# Design review: a nanobody against a SnoaL-like protein

The target was a SnoaL-like domain-containing protein from Actinomycetes.

Target sequence: MDEKSVTELVGRYIAIWNESDDRARRALLDDVFTPGATYVDPNTAAEGAPAIDRYIAAAQRNFGGMSFTFGEVLTHHDAVHFAWQVGPAGGAPVVGGFDVAWLDGGRIARLYGFFTGC

Starting nanobody, numbered sequentially along the chain: QVQLVESGGGLVQPGGSLRLSCAASGRTFSNYSINSMAWFRQAPGQGLEAVATIRLNDGNPYYADSVKGRFTISRDNSKNTLYLQMNSLRAEDTAVYYCAALNLRDFWWLYWGQGTLVTVSS

Structure prediction before any mutation:
Amino acid sequence: MDEKSVTELVGRYIAIWNESDDRARRALLDDVFTPGATYVDPNTAAEGAPAIDRYIAAAQRNFGGMSFTFGEVLTHHDAVHFAWQVGPAGGAPVVGGFDVAWLDGGRIARLYGFFTGC
Amino acid sequence: QVQLVESGGGLVQPGGSLRLSCAASGRTFSNYSINSMAWFRQAPGQGLEAVATIRLNDGNPYYADSVKGRFTISRDNSKNTLYLQMNSLRAEDTAVYYCAALNLRDFWWLYWGQGTLVTVSS
């Protein structure tokens, strides 16, 4: 994939975290992830779209009022690295991390999230 | 668990100053447990507004445009205390002010204090 297409994919991934409607969030997730995708961060290791969706929905209940943005996207071959931030909605950005992902057929097959400052 | 207790609110005239404090406590209050802290406010009949944030790893602050240049967020790590210095206060700064802490490693948990009332009036 070219850099523009990868950046658009990352944008759709971040939109999952900002989408509170269960049906809309799951549709975005199915568009972004491969069916057997894995998602790992310090709080979970999830496999498959239903598990990833449940994790994100549960996290959304805990950080209410926060929103996600993303920063620099780096890519080569099927590897992606991108920075992300989370902070109060409508306010200043705060803290976040970066993700490393492996793509398959233009979708995320594996994603590893890392928290910075921790 | 993190507990947050705000203090320092009160009645002040326009152009005056106040300093809010947020005492933080708990077994998990460390750099690994808390990623950032923030002050929010809610005026009567209004939504919740993020006023200022500070990242705990490097101390970098961010401010809402409505308070930039007038308010300063800071912290004292030795006392586990977050501050908001509010200068040049205006009537529109009247609100309940809440301290908040975000802990990404505690399942994205956002902790809130009980709030302290600031009234700016002649």

All structures and effects on binding described here were computed, and none was measured.

## CDR2 and the tip of CDR3

The first variant substituted N to T at position 57 in the binder's CDR2, where the asparagine lay against target G117. The change was predicted to be tolerated without benefit, so the starting design remained the current lead. T57 touched the same glycine, which suggested that either small polar side chain could serve there.

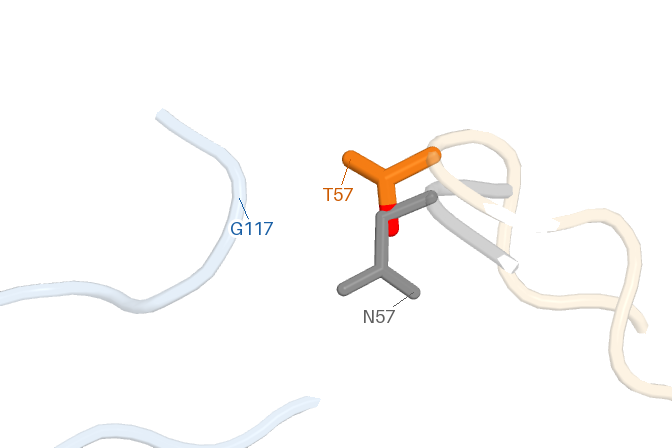
N to T at position 57 beside target G117, with the old side chain in gray, the new one in orange and the target in blue. These views use one predicted model apiece and draw its polar contacts as dashes; the text follows the consensus of the predictions, so the two can differ.

The next variant combined N to H at position 35, R to S at 55, W to R at 108 and W to F at 109. Binder N35 touched target C118, R55 had no consistent partner, and W109 rested on target N62. W108 sat among target W17, A59, F63, F68, W84 and F115, with a hydrogen bond to target Y55 and a backbone one to F63. By the model, this variant was far less likely to bind, and it was dropped. It could not be placed reliably on the target. Putting a charge into an aromatic pocket was a plausible cause, though the four effects could not be separated.

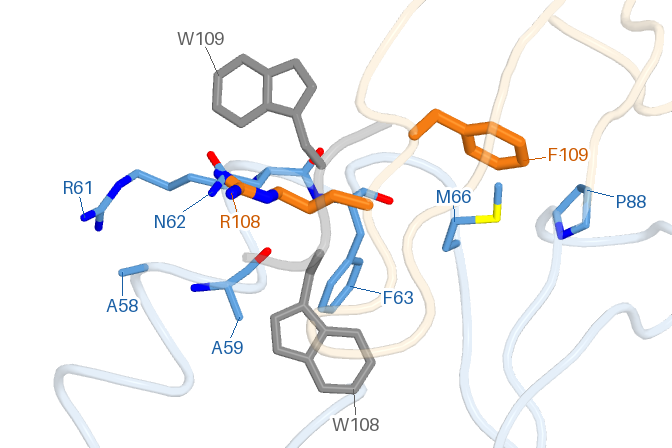
W to R at position 108 and W to F at 109, overlaid on the earlier pose near target A59, N62, F63 and M66.

In CDR3, F to V at position 107 was paired with W to F at 109. Binder F107 lay against target N43, Y55 and A58 while its backbone hydrogen-bonded to N43 and N62, and W109 touched target N62. The pair was predicted to strengthen binding and became the current lead. V107 kept both backbone bonds and contacted target Y55, A58 and A59, while F109 stayed on N62. Elsewhere, binder Y62 lost contact with target A92. The compact valine may have fitted the helix's alanines better, but neither substitution was tested alone.

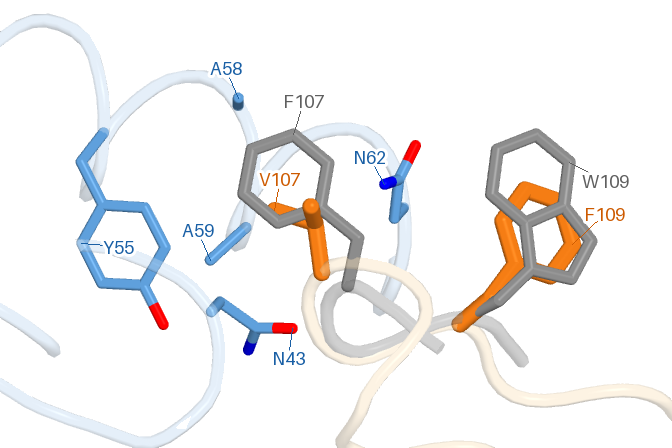
F to V at position 107 and W to F at 109, with target N43, Y55, A58, A59 and N62.

Back in CDR2, R to F at position 55 replaced an arginine that, in this lead, touched target G117. Predicted binding was essentially unchanged, and the substitution was not kept. F55 lay on target V94 and V95 instead. Valines are natural partners for a phenyl ring, but the result appeared to be an even trade of contacts.

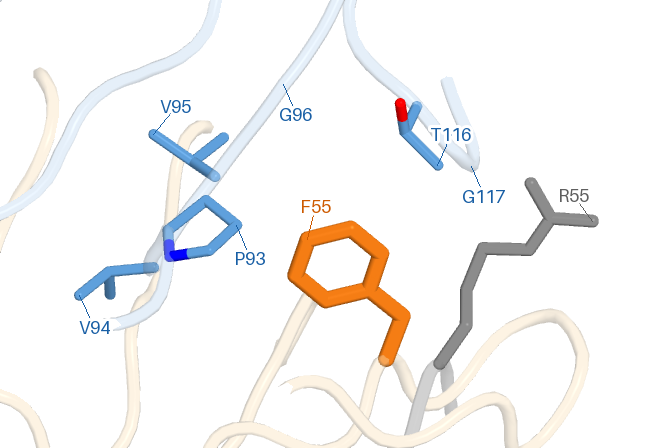
R to F at position 55, with target P93 to G96, T116 and G117.

## CDR3 and the aromatic pocket

Another variant carried D to G at position 106 and F to G at 109. Binder D106 only grazed target N43 and N62, while F109 leaned on N62. The model predicted the pair to be severely damaging, and the current lead was retained. No dependable complex emerged. Two glycines may have made the loop too flexible to present V107 and W108, in addition to removing the ring that covered target N62.

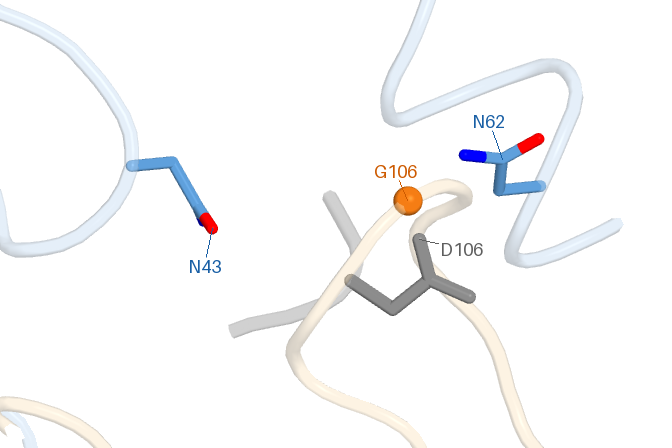
D to G at position 106, overlaid on the earlier pose beside target N43 and N62.

W to R at position 108 was then made alone. The tryptophan occupied the pocket lined by target W17, A59, F63, F68, W84 and F115 and hydrogen-bonded to target Y55. This substitution was predicted to weaken binding greatly and was rejected. The binder no longer had a well-defined position, and here the loss belonged to one residue. Arginine can donate hydrogen bonds and stack on rings, but it probably could neither replace the indole's broad nonpolar surface nor offset the cost of burying its charge.

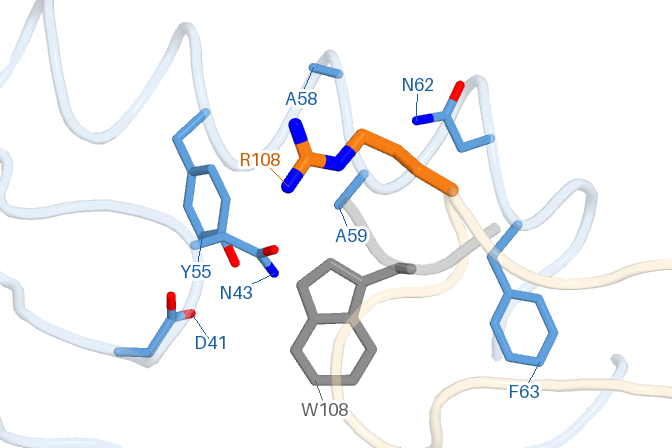
W to R at position 108, overlaid on the earlier pose with target D41, N43, Y55, A59 and F63.

L to D at position 104 came together with V to N at 107. Binder L104 contacted target V95 and F115, and V107 contacted target Y55, A58 and A59. Both backbones bonded to target N43, and that of V107 also to N62. Binding became much less likely by the model, so the current lead stood. There was no trustworthy structure to inspect. Both substitutions put polar groups against largely nonpolar surfaces, where they would probably shed water for little return.

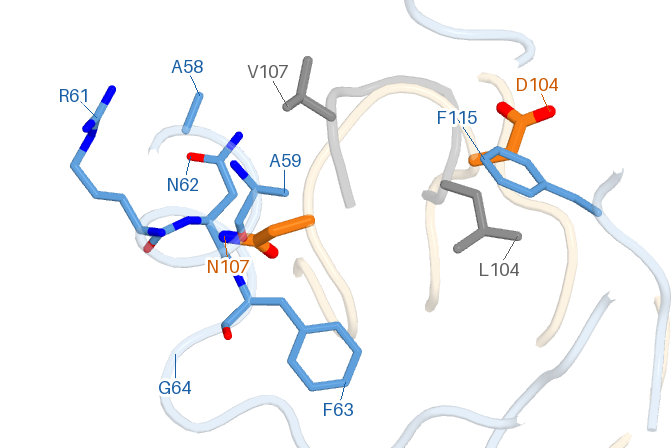
V to N at position 107 and L to D at 104, overlaid on the earlier pose with target A58, A59, N62 and F115.

The following variant made L to I at position 104, where the leucine touched target V95 and F115 and bonded through its backbone to N43. It was predicted to be advantageous and became the current lead. I104 had the same partners, so its contacts did not explain the gain. Isoleucine branches closer to the backbone and may have steadied the loop or fitted more snugly.

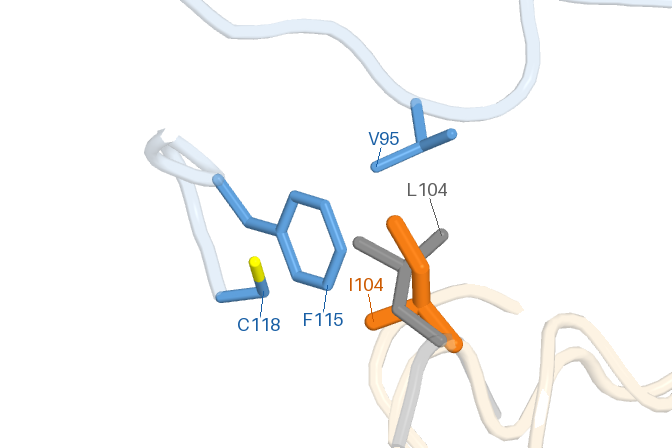
L to I at position 104, with target V95, F115 and C118.

Next came N to R at position 57, D to L at 106, V to F at 107 and W to R at 108. Binder N57 touched target G117, D106 brushed N43 and N62, and V107 sat on the target helix at Y55, A58 and A59. The pocket around W108 now also included target M66 and V86. A large weakening of binding was predicted, and the variant was discarded. Its binding geometry was uncertain. The arginine at 108 could have accounted for the result by itself, so little was learned about the other substitutions.

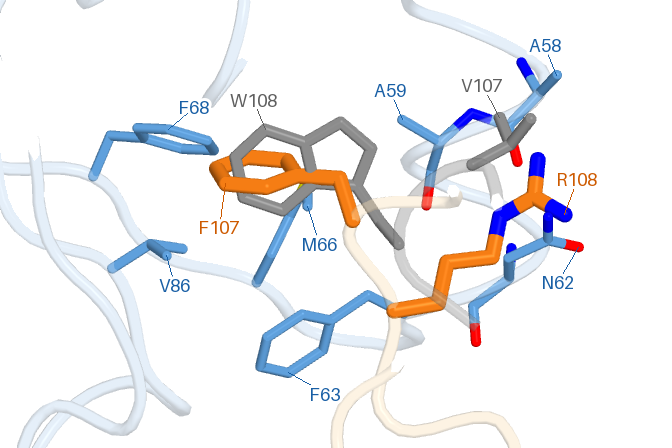
V to F at position 107 and W to R at 108, overlaid on the earlier pose with target A58, A59, F63, M66, F68 and V86.

L to W at position 110 enlarged a binder residue that rested against target F63. The model rated it highly damaging, and leucine was kept. No reliable placement was found. Because target F63 also lined the pocket for W108, a bulky ring at 110 may have crowded the rim and kept CDR3 from seating.

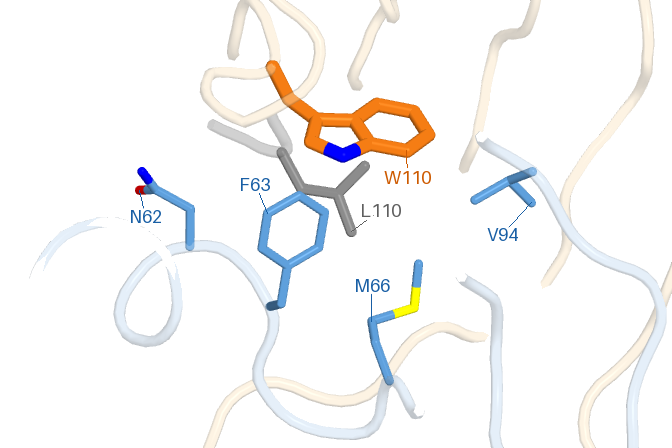
L to W at position 110, with target N62, F63, M66 and V94.

## The loops around the target's V94 to G96 strand

One variant brought together N to G at position 35, T to A at 53, R to K at 55 and F to S at 109. Binder N35, T53 and F109 touched target C118, V94 and N62 respectively, while R55 had no lasting contact in this lead. The combination was far less likely to bind, by the model, and was set aside. Its new contacts could not be established. Trimming several supporting side chains may have removed too much packing or loosened the loops, even with W108 present.

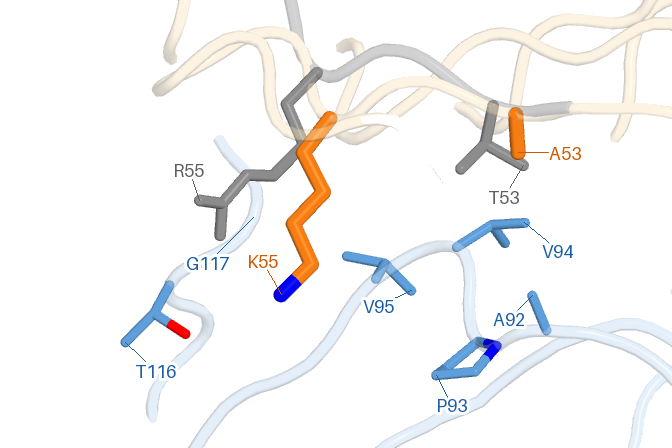
T to A at position 53 and R to K at 55, with target A92 to V95, T116 and G117.

A further set comprised A to G at position 38, V to L at 107, W to V at 108 and F to Q at 109. Binder A38 lightly touched target V94, V107 lay on the target helix, W108 filled the aromatic pocket, and F109 covered target N62. Predicted binding fell sharply, leaving the current lead in place. The model gave no credible complex. Valine is hydrophobic but was probably too small to fill the pocket, although the other substitutions may have contributed.

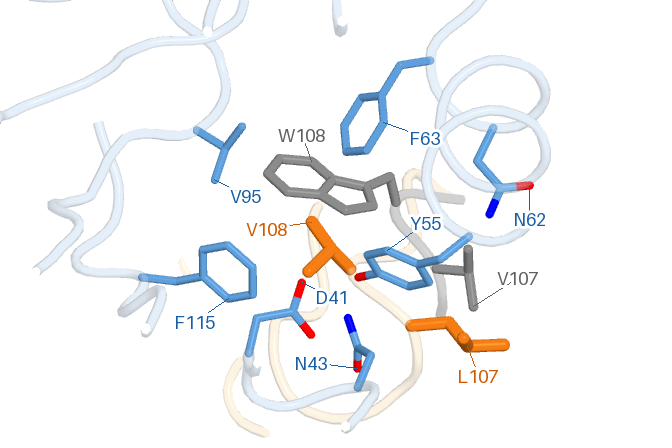
W to V at position 108 and V to L at 107, with target N43, Y55, N62, F63, V95 and F115.

N to Q at position 35 was tried with T to Y at 53, R to Y at 105 and L to G at 110. The original residues contacted target C118, V94, P42 and F63, in that order. Together the substitutions were predicted to be very damaging, and none was carried forward. With no dependable structure, the cause stayed open. A tyrosine at 53 might have crowded the target strand, and a glycine at 110 would have removed packing at the pocket's rim.

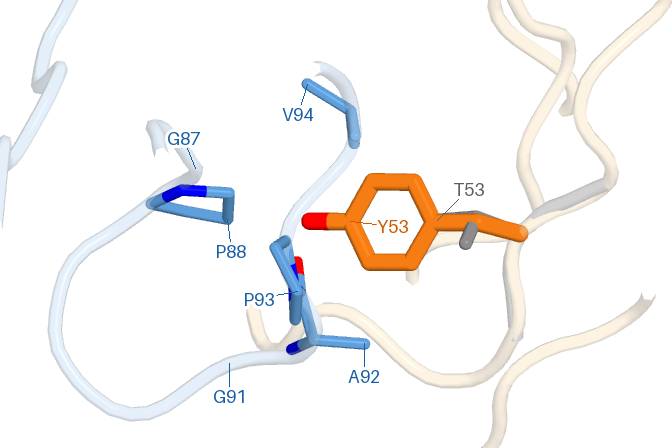
T to Y at position 53, overlaid on the earlier pose with target P88 and G91 to V94.

Another combination was N to I at position 35, P to A at 61, V to L at 107 and W to R at 108. Binder N35 touched target C118, P61 had no regular partner, V107 met the target helix, and W108 occupied the pocket. The model judged binding much less likely, and the current lead was unchanged. As with every variant carrying R108, no clear binding mode emerged. Loss of the tryptophan was again the simplest explanation.

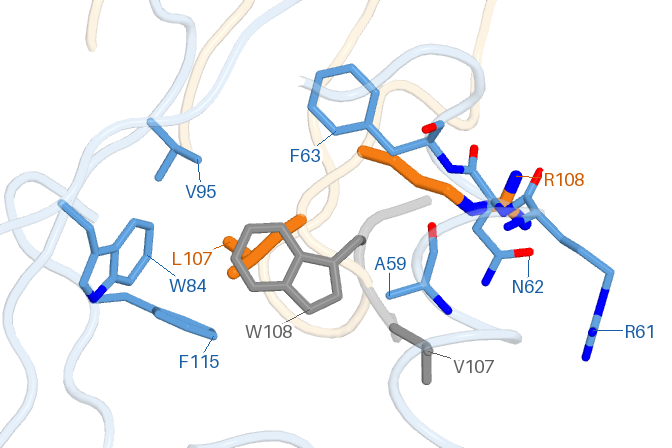
W to R at position 108 and V to L at 107, overlaid on the earlier pose with target A59, N62, F63, W84, V95 and F115.

R to F at position 55 was revisited on the lead containing I104, where the arginine made no persistent target contact. It was predicted to be tolerated, with no clear gain, and was not adopted. F55 contacted target V94, V95 and T116. In the binder's framework, F40 gained contacts with target M66 and V94, and A50 formed a backbone-to-backbone hydrogen bond with target A92. These added contacts did not translate into better predicted binding.

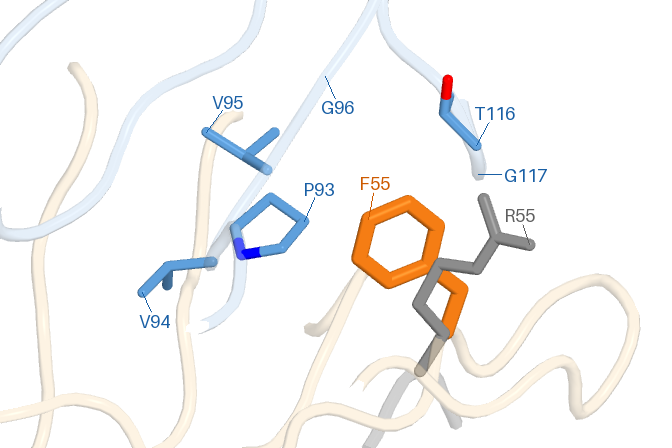
R to F at position 55, shown with target P93, V94, V95, G96, T116 and G117.

N to H at position 35 was combined with R to F at 55, D to T at 58 and N to S at 60. Binder N35 touched target C118, and none of the three CDR2 residues had a stable partner. This variant was predicted to strengthen binding greatly and became the current lead. H35 lay against target V95 and F115 and hydrogen-bonded to the backbone of G96. F55 spanned target P93, V94, V95, G117 and C118, while T58 grazed target T116 and S60 had no consistent contact.

The framework contacts seen with F55 alone reappeared, while binder T53, I104 and F109 lost their packing on target V94, V95 and N62 respectively. Since F55 alone had been neutral, the gain plausibly came from H35, whose ring could both pack and hydrogen-bond, perhaps in cooperation with F55. H35 was never isolated, however, and T58 or S60 may have shaped CDR2. Its earlier appearance had been alongside R108, which probably masked any benefit.

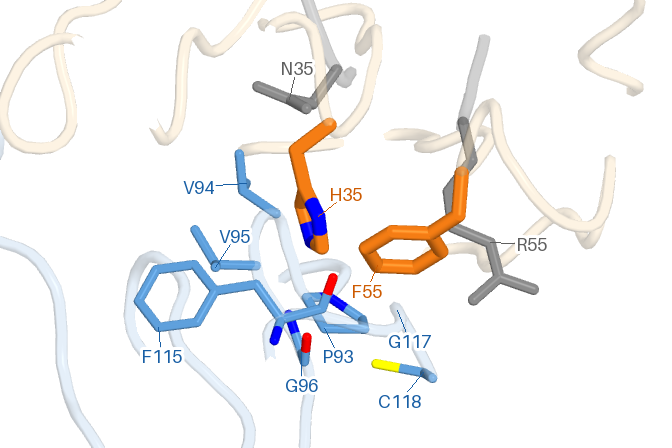
R to F at position 55 and N to H at 35, with target P93 to G96, F115, G117 and C118.

## The interface as a whole

This last variant was the best overall and, by the model, far more likely to bind than the starting nanobody, with a confidently predicted interface. It carried N to H at position 35, R to F at 55, D to T at 58, N to S at 60, L to I at 104, F to V at 107 and W to F at 109.

Final sequence: QVQLVESGGGLVQPGGSLRLSCAASGRTFSNYSIHSMAWFRQAPGQGLEAVATIFLNTGSPYYADSVKGRFTISRDNSKNTLYLQMNSLRAEDTAVYYCAALNIRDVWFLYWGQGTLVTVSS

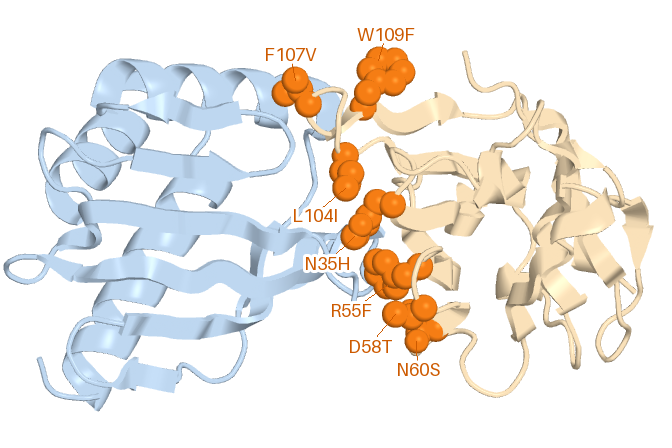
The final complex, with the target in pale blue, the binder in pale orange and the side chains that differ from the start as orange spheres.

Above all, the predictions favored tryptophan at binder position 108, filling the target's aromatic pocket and hydrogen-bonding to its Y55. Around it they favored compact, branched hydrophobic residues: isoleucine at 104 against target F115 and valine at 107 against the helix, with backbone bonds to target N43 and N62. The valine was favored together with phenylalanine at 109, and leucine was much preferred to tryptophan at 110.

Along the target's V94 to G96 strand and C-terminal tail, the predictions favored histidine at binder position 35 and phenylalanine at 55, as part of a set with T58 and S60. Framework residues F40 and A50 extended this surface to target P88. The clearest things to avoid were arginine at 108 and tryptophan at 110, each predicted to be severely damaging alone. Combined substitutions also argued, less conclusively, against a small residue at 108, polar residues at 104 and 107, and new glycines in CDR3.